Biochemist: The target is a bacterial SDR family NAD(P)-dependent oxidoreductase, and the binder is a 66-residue minibinder. Everything we say about structure or binding is a structure prediction model's presumably reasonable guess, not a measurement.
Target sequence: MCGVLTDYTLSSEWRHMKSQVIQKPVVVILGNAGNIGYLAAKAFACQGTVVAMLHEAGEESCHIVDCLPGSSHLVMSGRLNHSSDLASFAGLVHTLYGRVDYLIICEDASVEVQGLSCSSRVRLSVLLEHAFVSGAMIVNMVSRSGKKGVWVEDIAGLENCLNRRDVRMSQIVIHRPVFRYVSQSRLASSACAAALFLCGNEGRHIHREYIVVNGRKAAWRPGRRPESFLSLFNSCLEFCSICSRMVFQDA
Starting binder, our first parent sequence: PPRREGRLRYPLPDPETGRRLIAYAYPLADPDERGRYPLLVEAAEVDERGRERTIARRRAVLRLPR

Computed backbone of the complex, before any changes:
């Protein structure tokens, strides 16, 4: 039986922080996946969202937290596939914030590293189950080179494990193109803008869907310049240009 | 001065094994001039007799309002 027990030996700093976040939305970010998690953290923080991020060991949490506008953010380094690290992180999120409005899960399936396992997504979501607000959004952000079709099983597994019918789920698939006329940072920025859209009021009616961000041009529109496709991304890219500048200002 | 003062304790069941886990967070130092509050984060496993065994230690940074 899981009870919510808090050790109330809080410093004045912790109490002040908690009073500042009581009415702010909270995004939890699992993983970095190259730089997608970091860019998502900056994008959400720019909107006034409090960020709680768990990223892979080997990156400096101080550097990440310094680059986020606003305050009250939590950045923890740890092993993303270990129950003890997930539980420690979830315990902090419950204690500090007590709410989760958005969960962003970042996976880079194009690298041969021990990436986020399907069970890690499920485990963290279950650990956070009682903190999700009604209408919360879980976004699985997957970066892949030239592949489709891994998507459906991850969402179905997660949906079956949560006892929450009021939590929405969707996926953003970032396909790295075989051609290079769209930069990696622009694709990531577009994906983060899509995540903000899905998590915001304008995306509230979207559930169990996916958005593919691939930078492909229309194959049969001869004589048209590729810039016409960039105009289709304008609303997404306007926001992402601010976040991209913040990313490129990193040491 | 921060030591183990102000620790947070949060019990959770391990969703994979069903064993009882406890998350702890301890301040490592006072917040710096940018409001960065370095934390030691631990996970402990609880046996059937209530004994705790630390099984992980990690670091986190909380940025306080400043």
């Amino acid at each position: 039986m899981c009870g919510v027990l808090t050790d109330y030996t809080l410093s004045s700093e912790w109490r002040h922080m908690k009073s500042q976040v009581i009415q702010k939305p909270v995004v939890v970010i699992l993983g970095n996946a190259g730089n997608i998690g970091y860019l998502a953290a900056k994008a959400f923080a720019c909107q006034g969202t409090v960020v709680a991020m768990l990223h892979e060991a080997g990156e400096e949490s101080c550097h990440i937290v310094d680059c986020l506008p606003g305050s009250s953010h939590l950045v923890m380094s740890g092993r993303l596939n270990h129950s003890s690290d997930l539980a420690s992180f979830a315990g902090l999120v419950h204690t500090l914030y007590g709410r989760v409005d958005y969960l962003i899960i970042c996976e880079d399936a194009s690298v041969e590293v021990q990436g986020l396992s399907c069970s890690s997504r499920v485990r963290l979501s279950v650990l956070l189950e009682h903190a999700f607000v009604s209408g919360a959004m879980i976004v699985n952000m997957v970066s892949r080179s030239g592949k489709k079709g891994v998507w459906v099983e991850d969402i179905a597994g997660l949906e079956n494990c949560l006892n929450r019918r009021d939590v929405r789920m969707s996926q953003i698939v970032i396909h790295r193109p075989v051609f290079r006329y769209v930069s990696q940072s622009r694709l990531a920025s577009s994906a983060c803008a899509a995540a903000l859209f899905l998590c915001g009021n304008e995306g509230r009616h979207i559930h169990r869907e996916y958005i593919v961000v691939n930078g492909r041009k229309a194959a049969w529109r001869p004589g048209r310049r590729p810039e016409s496709f960039l105009s289709l991304f304008n609303s997404c890219l306007e926001f992402c240009s601010i976040c991209s500048r913040m990313v490129f200002q990193d040491a | 001065p921060p030591r183990r003062e102000g620790r947070l304790r949060y019990p959770l069941p391990d969703p994979e094994t069903g064993r009882r886990l406890i998350a702890y967070a301890y301040p490592l130092a006072d917040p710096d001039e940018r409001g960065r509050y370095p934390l030691l984060v631990e996970a402990a496993e609880v046996d059937e007799r209530g004994r705790e065994r630390t099984i992980a230690r990690r670091r986190a940074v909380l940025r306080l309002p400043r």
Is L8P+Y10A, a double mutation in the binder's first strand, something I'd regret ordering, binding-wise?

Structural biologist: Probably; binding is predicted to get worse. In the parent sequence, binder L8 rests against target L10, W14 and T95, while Y10 sits against G91 and H94 and hydrogen-bonds to H94. In the variant the pose shifts and neither P8 nor A10 keeps a steady target contact. Losing L8's greasy surface beside W14 may be part of the cost, but this pair can't say which mutation matters. The parent sequence stays as it was.

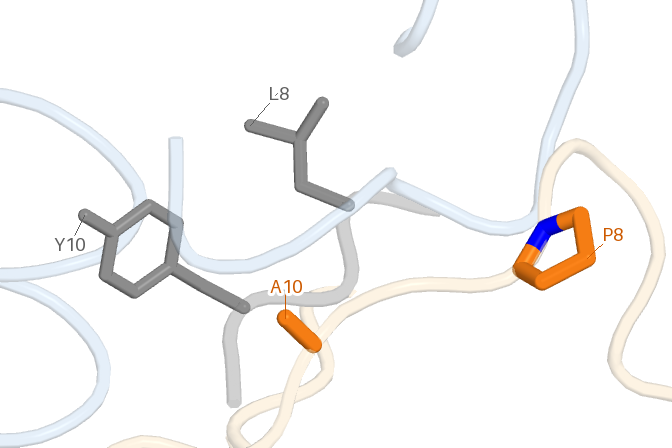
Close-up of L8P+Y10A, with the old side chains in gray and the new ones in orange; no target residue is close enough to be drawn. Here and below, any dashes link polar atoms that lie close in one sampled model; the text counts only contacts that most of the models share.

Biochemist: Does the Y10T variant represent an improvement in binding to the target?

Structural biologist: No; predicted binding is neither better nor worse. T10 gives up the tyrosine's contacts with target H94, but it still touches G91, adds T6 and hydrogen-bonds to T95. Threonine is smaller yet still polar, so one contact set may simply offset the other. The parent sequence is kept.

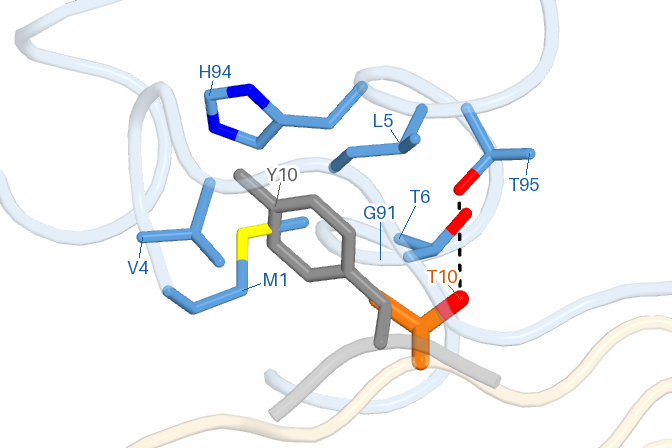
Close-up of Y10T in the binder, with target residues including T6, G91, H94 and T95.

Biochemist: State whether V61D, in the binder's fourth strand, is favourable or unfavourable for binding.

Structural biologist: Unfavourable, and by a large margin in the prediction. V61 sits against target S61, C62 and V65, and its backbone pairs with that of V75. With D61 the model can't settle on a pose it trusts, so there are no new contacts to read. The likely problem is a negative charge placed where an apolar side chain had been resting on V65. We don't carry it forward.

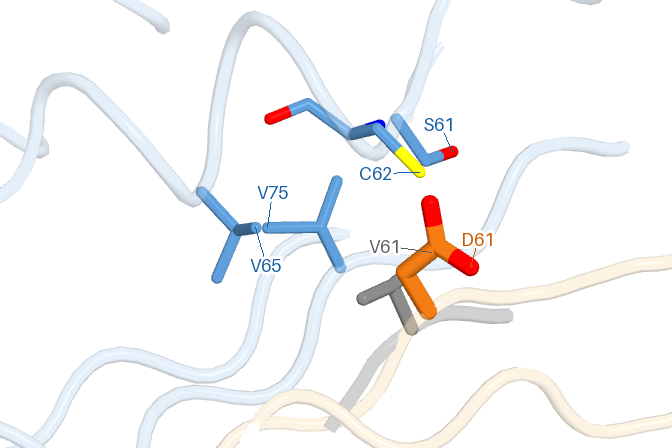
Close-up of V61D, laid onto the earlier design's pose, with target S61, C62, V65 and V75.

Biochemist: Would the L64A variant, changed in the loop after that strand, bind the target weaker than the parent sequence, or stronger?

Structural biologist: Weaker, most likely. L64 covers target E13 and M17. A64 loses E13 and only grazes M17, S71 and S72, and elsewhere binder Y37 lets go of W14. Alanine is probably too short to fill the leucine's place. The parent sequence is unchanged.

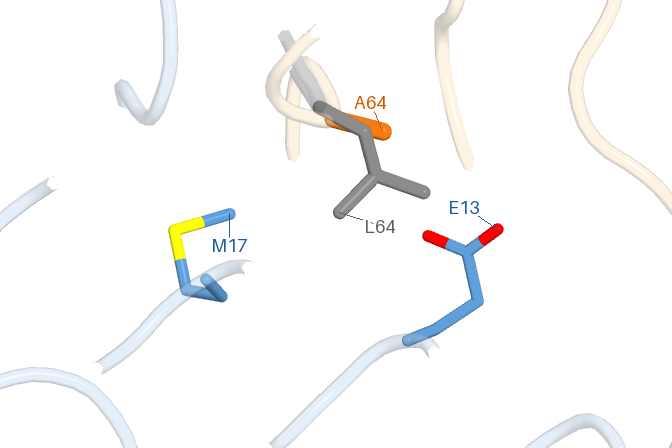
Close-up of L64A in the binder, with target E13 and M17.

Biochemist: Tell me if A60F, back in the fourth strand, compromises binding.

Structural biologist: Yes, predicted binding is badly compromised. A60 is a small residue resting on target M76. With phenylalanine there, the model again finds no placement it is sure of. My inference is that the bulky ring doesn't fit where a methyl group did. A60 stays.

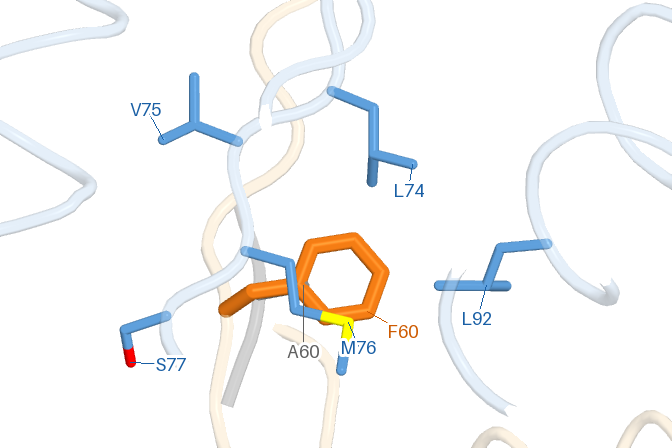
Close-up of A60F, laid onto the earlier design's pose, with target residues including V75, M76 and L92.

Biochemist: Is Y10A, this time without any change at L8, something I'd regret ordering, binding-wise?

Structural biologist: No, the model expects it to improve binding. A10 drops the hydrogen bond to target H94 but sits against G91, L92 and T95. There are losses too: binder P15 leaves R123 and L127, and E16 leaves R123. The contacts alone don't clearly explain the gain, though a small apolar residue may suit this spot beside L92. It also suggests that L8P was the costly half of the earlier pair. Y10A joins the parent sequence.

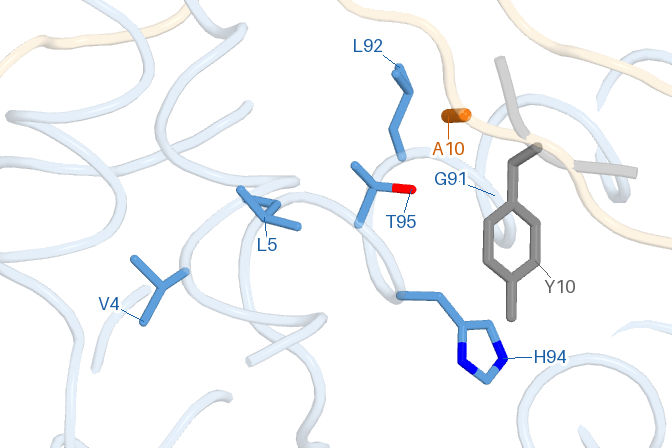
Close-up of Y10A in the binder, with target residues including G91, L92, H94 and T95.

Biochemist: Does the P13V+R63K variant, one mutation in strand one and one in strand four, represent an improvement in binding to the target?

Structural biologist: Yes, a predicted improvement. Neither P13 nor V13 holds a steady target contact. At 63, arginine's side chain hydrogen-bonds to the backbone of target V65 and L68; lysine's does so to L68 and G70, and it rests on V65 and S71. The strand's backbone pairing with S72 and H73 survives. Lysine keeps the positive charge, which may be why the site tolerates it, but the gain can't be assigned to either mutation. Both are carried forward.

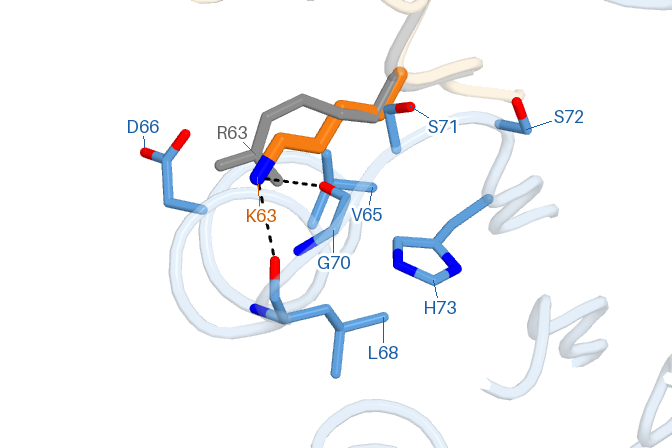
Close-up of R63K in the binder, with target residues including V65, L68, G70, S71 and H73.

Biochemist: State whether P11V, in strand one, is favourable or unfavourable for binding.

Structural biologist: Unfavourable, according to the prediction. P11 has no steady target contact in the current parent sequence, and V11 merely skims G3, V4 and L5. Meanwhile binder P15 gains C2, but A10 loses L92 and T95. That loss at A10 may outweigh the small gains. P11 stays.

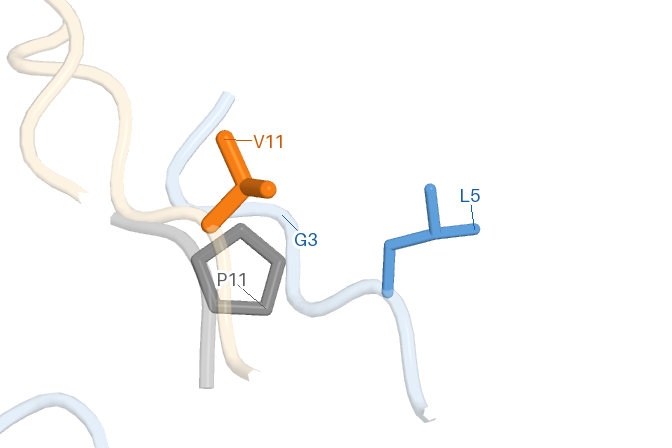
Close-up of P11V in the binder, with target G3 and L5.

Biochemist: Would the P65L variant, near the binder's C-terminal end, bind the target weaker than the parent sequence, or stronger?

Structural biologist: Weaker, most likely, and by a lot. P65 lies against target H16, M17 and Q20; L65 abandons all three and touches S71 instead. Binder K63 also loses S71, and A10 loses T95. Leucine is just as apolar as proline, so greasiness isn't the issue; the lost contacts are the better clue. The parent sequence keeps P65.

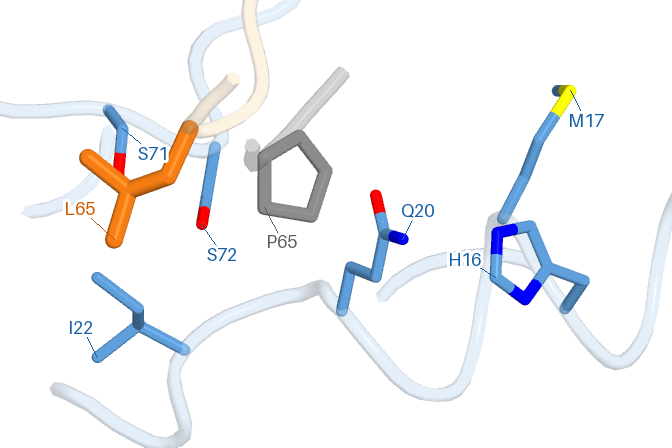
Close-up of P65L in the binder, with target residues including H16, M17, Q20 and S71.

Biochemist: Tell me if L8N+P65R compromises binding.

Structural biologist: Yes, it is predicted to compromise binding severely. L8 had been resting on target W14, T95 and L96; N8 keeps only a hydrogen bond from its backbone to T95. R65 just brushes S71, having lost H16, M17 and Q20. The whole pose shifts, and A10 loses L92 and T95. Polar asparagine is a poor substitute for leucine beside W14 and L96, but the two mutations can't be separated here. Neither is kept.

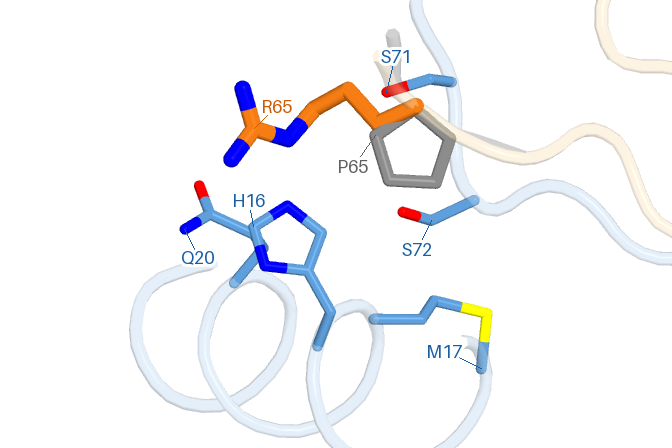
Close-up of P65R in the binder, with target H16, M17, Q20, S71 and S72.

Biochemist: Is A25M, in the second strand, something I'd regret ordering, binding-wise?

Structural biologist: Probably; the prediction is for worse binding. A25 sits on target W14, whereas M25 reaches L92 and L96. Binder P27 and Y37 pick up L10, but L8 loses T95 and L96, and the G6 backbone loses its hydrogen bond to W14. The longer side chain seems to gain its own contacts at its neighbours' expense. A25 remains.

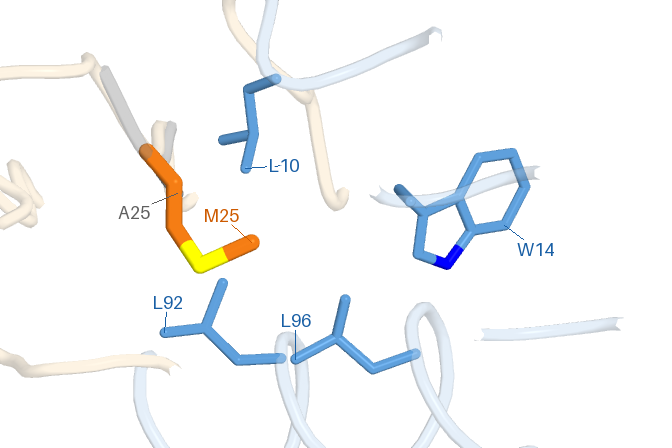
Close-up of A25M in the binder, with target L10, W14, L92 and L96.

Biochemist: Does the A23E+K63P variant, in strands two and four, represent an improvement in binding to the target?

Structural biologist: No, a large predicted regression. A23 touches target S88, and K63 bonds to the backbone of L68 and G70 while its own backbone pairs with S72 and H73. The variant yields no pose the model trusts. Proline lacks lysine's charged chain and can't fully match its backbone hydrogen bonding, a plausible cause, though E23 may contribute. The parent sequence stands.

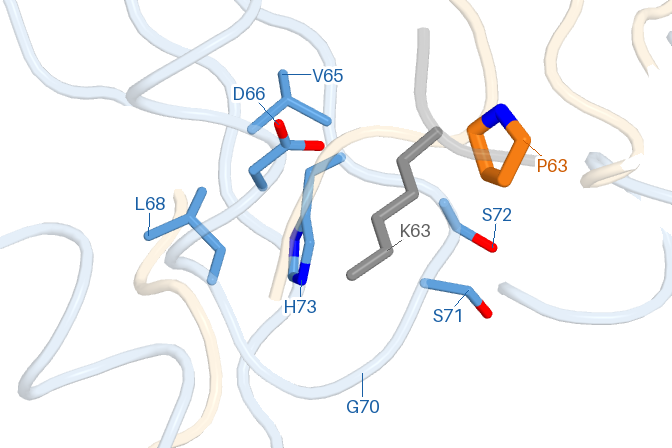
Close-up of K63P, laid onto the earlier design's pose, with target residues including V65, L68, G70, S72 and H73.

Biochemist: State whether V61M+L64N is favourable or unfavourable for binding.

Structural biologist: Strongly unfavourable, by the model's reckoning. M61 keeps the valine's contacts with target S61, C62 and V65, and its backbone pairing with V75. N64 loses E13 and makes only glancing contact with M17, S71 and S72, much as A64 did. Swapping leucine for a polar side chain is therefore the likelier fault, but M61 isn't cleared. Neither mutation is adopted.

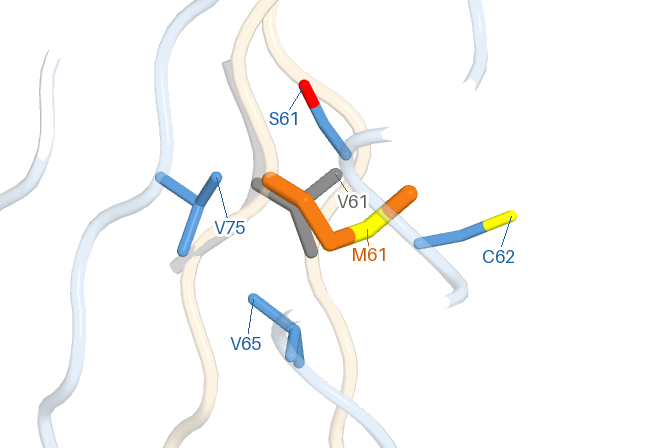
Close-up of V61M in the binder, with target S61, C62, V65 and V75.

Biochemist: Would the A23L variant bind the target weaker than the parent sequence, or stronger?

Structural biologist: Stronger, most likely. A23 reaches only target S88, while L23 covers S88, G91 and L92. A few neighbours rearrange: binder L12 swaps A87 for M1, and A10 loses L92. The larger apolar side chain probably pays by covering more of L92. A23L enters the parent sequence.

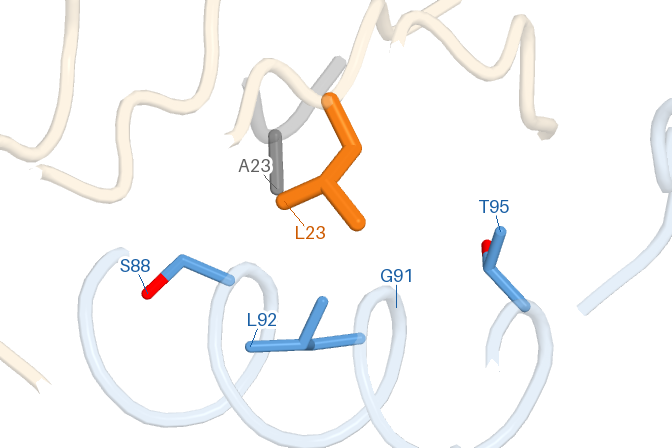
Close-up of A23L in the binder, with target S88, G91, L92 and T95.

Biochemist: Tell me if R7G, in the loop before strand one, compromises binding.

Structural biologist: Yes, predicted binding is heavily compromised. Yet R7 hardly meets target W14, and G7 is just as marginal against T9 and L10. A10 loses T95 and A43 loses S88, but these contacts don't account for so large a drop. R7 stays.

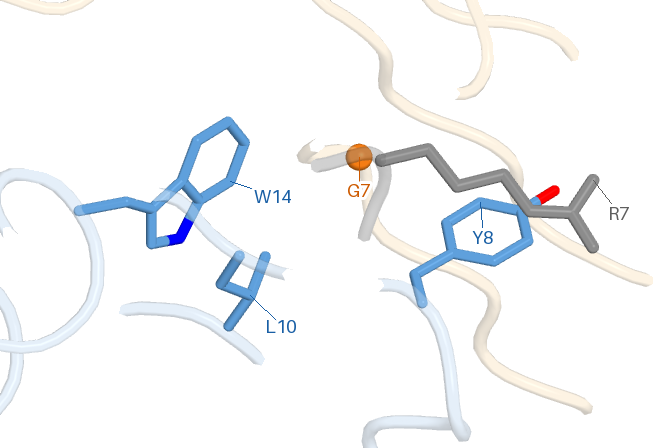
Close-up of R7G in the binder, with target Y8, L10 and W14.

Biochemist: Which design stands as the best, and how does it compare with the start?

Structural biologist: The parent sequence carrying Y10A, P13V, A23L and R63K. It is predicted to bind far better than the starting design, with a confidently modelled interface.
Final binder sequence: PPRREGRLRAPLVDPETGRRLILYAYPLADPDERGRYPLLVEAAEVDERGRERTIARRRAVLKLPR

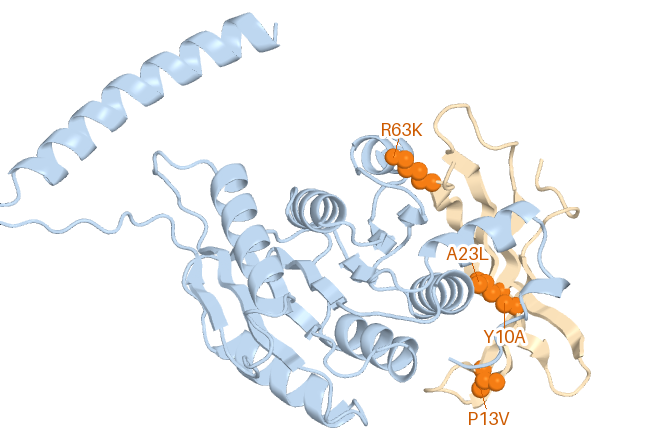
The whole final complex, target pale blue and binder pale orange, with the side chains that differ from the start as orange spheres.

Biochemist: So what does this target want from a binder?

Structural biologist: The predictions favor an apolar face with charges at selected points. Around target W14, T95 and L92, they favor leucine at binder position 8, though its replacements were only tried in pairs, and leucine at 23. Small alanine does best at 10 and beats methionine at 25. In strand four, keep 60 small and 61 apolar: aspartate fails there, and methionine remains unresolved. Position 63 favors a long, positively charged side chain that reaches the target's backbone near L68; proline there looks risky, though it was tried only alongside A23E. Next to it, L64 should stay large and apolar over E13 and M17, and P65 should stay proline against H16, M17 and Q20.

The final model also pairs binder R58 with target D85, R34 with D66, and D14 and E16 with R123. Those charge pairs are sensible to preserve, but no mutation tested them. Keep P11 and R7 as well, even though R7's importance isn't explained by its contacts. Above all, avoid putting a negative charge at 61 or trimming L64.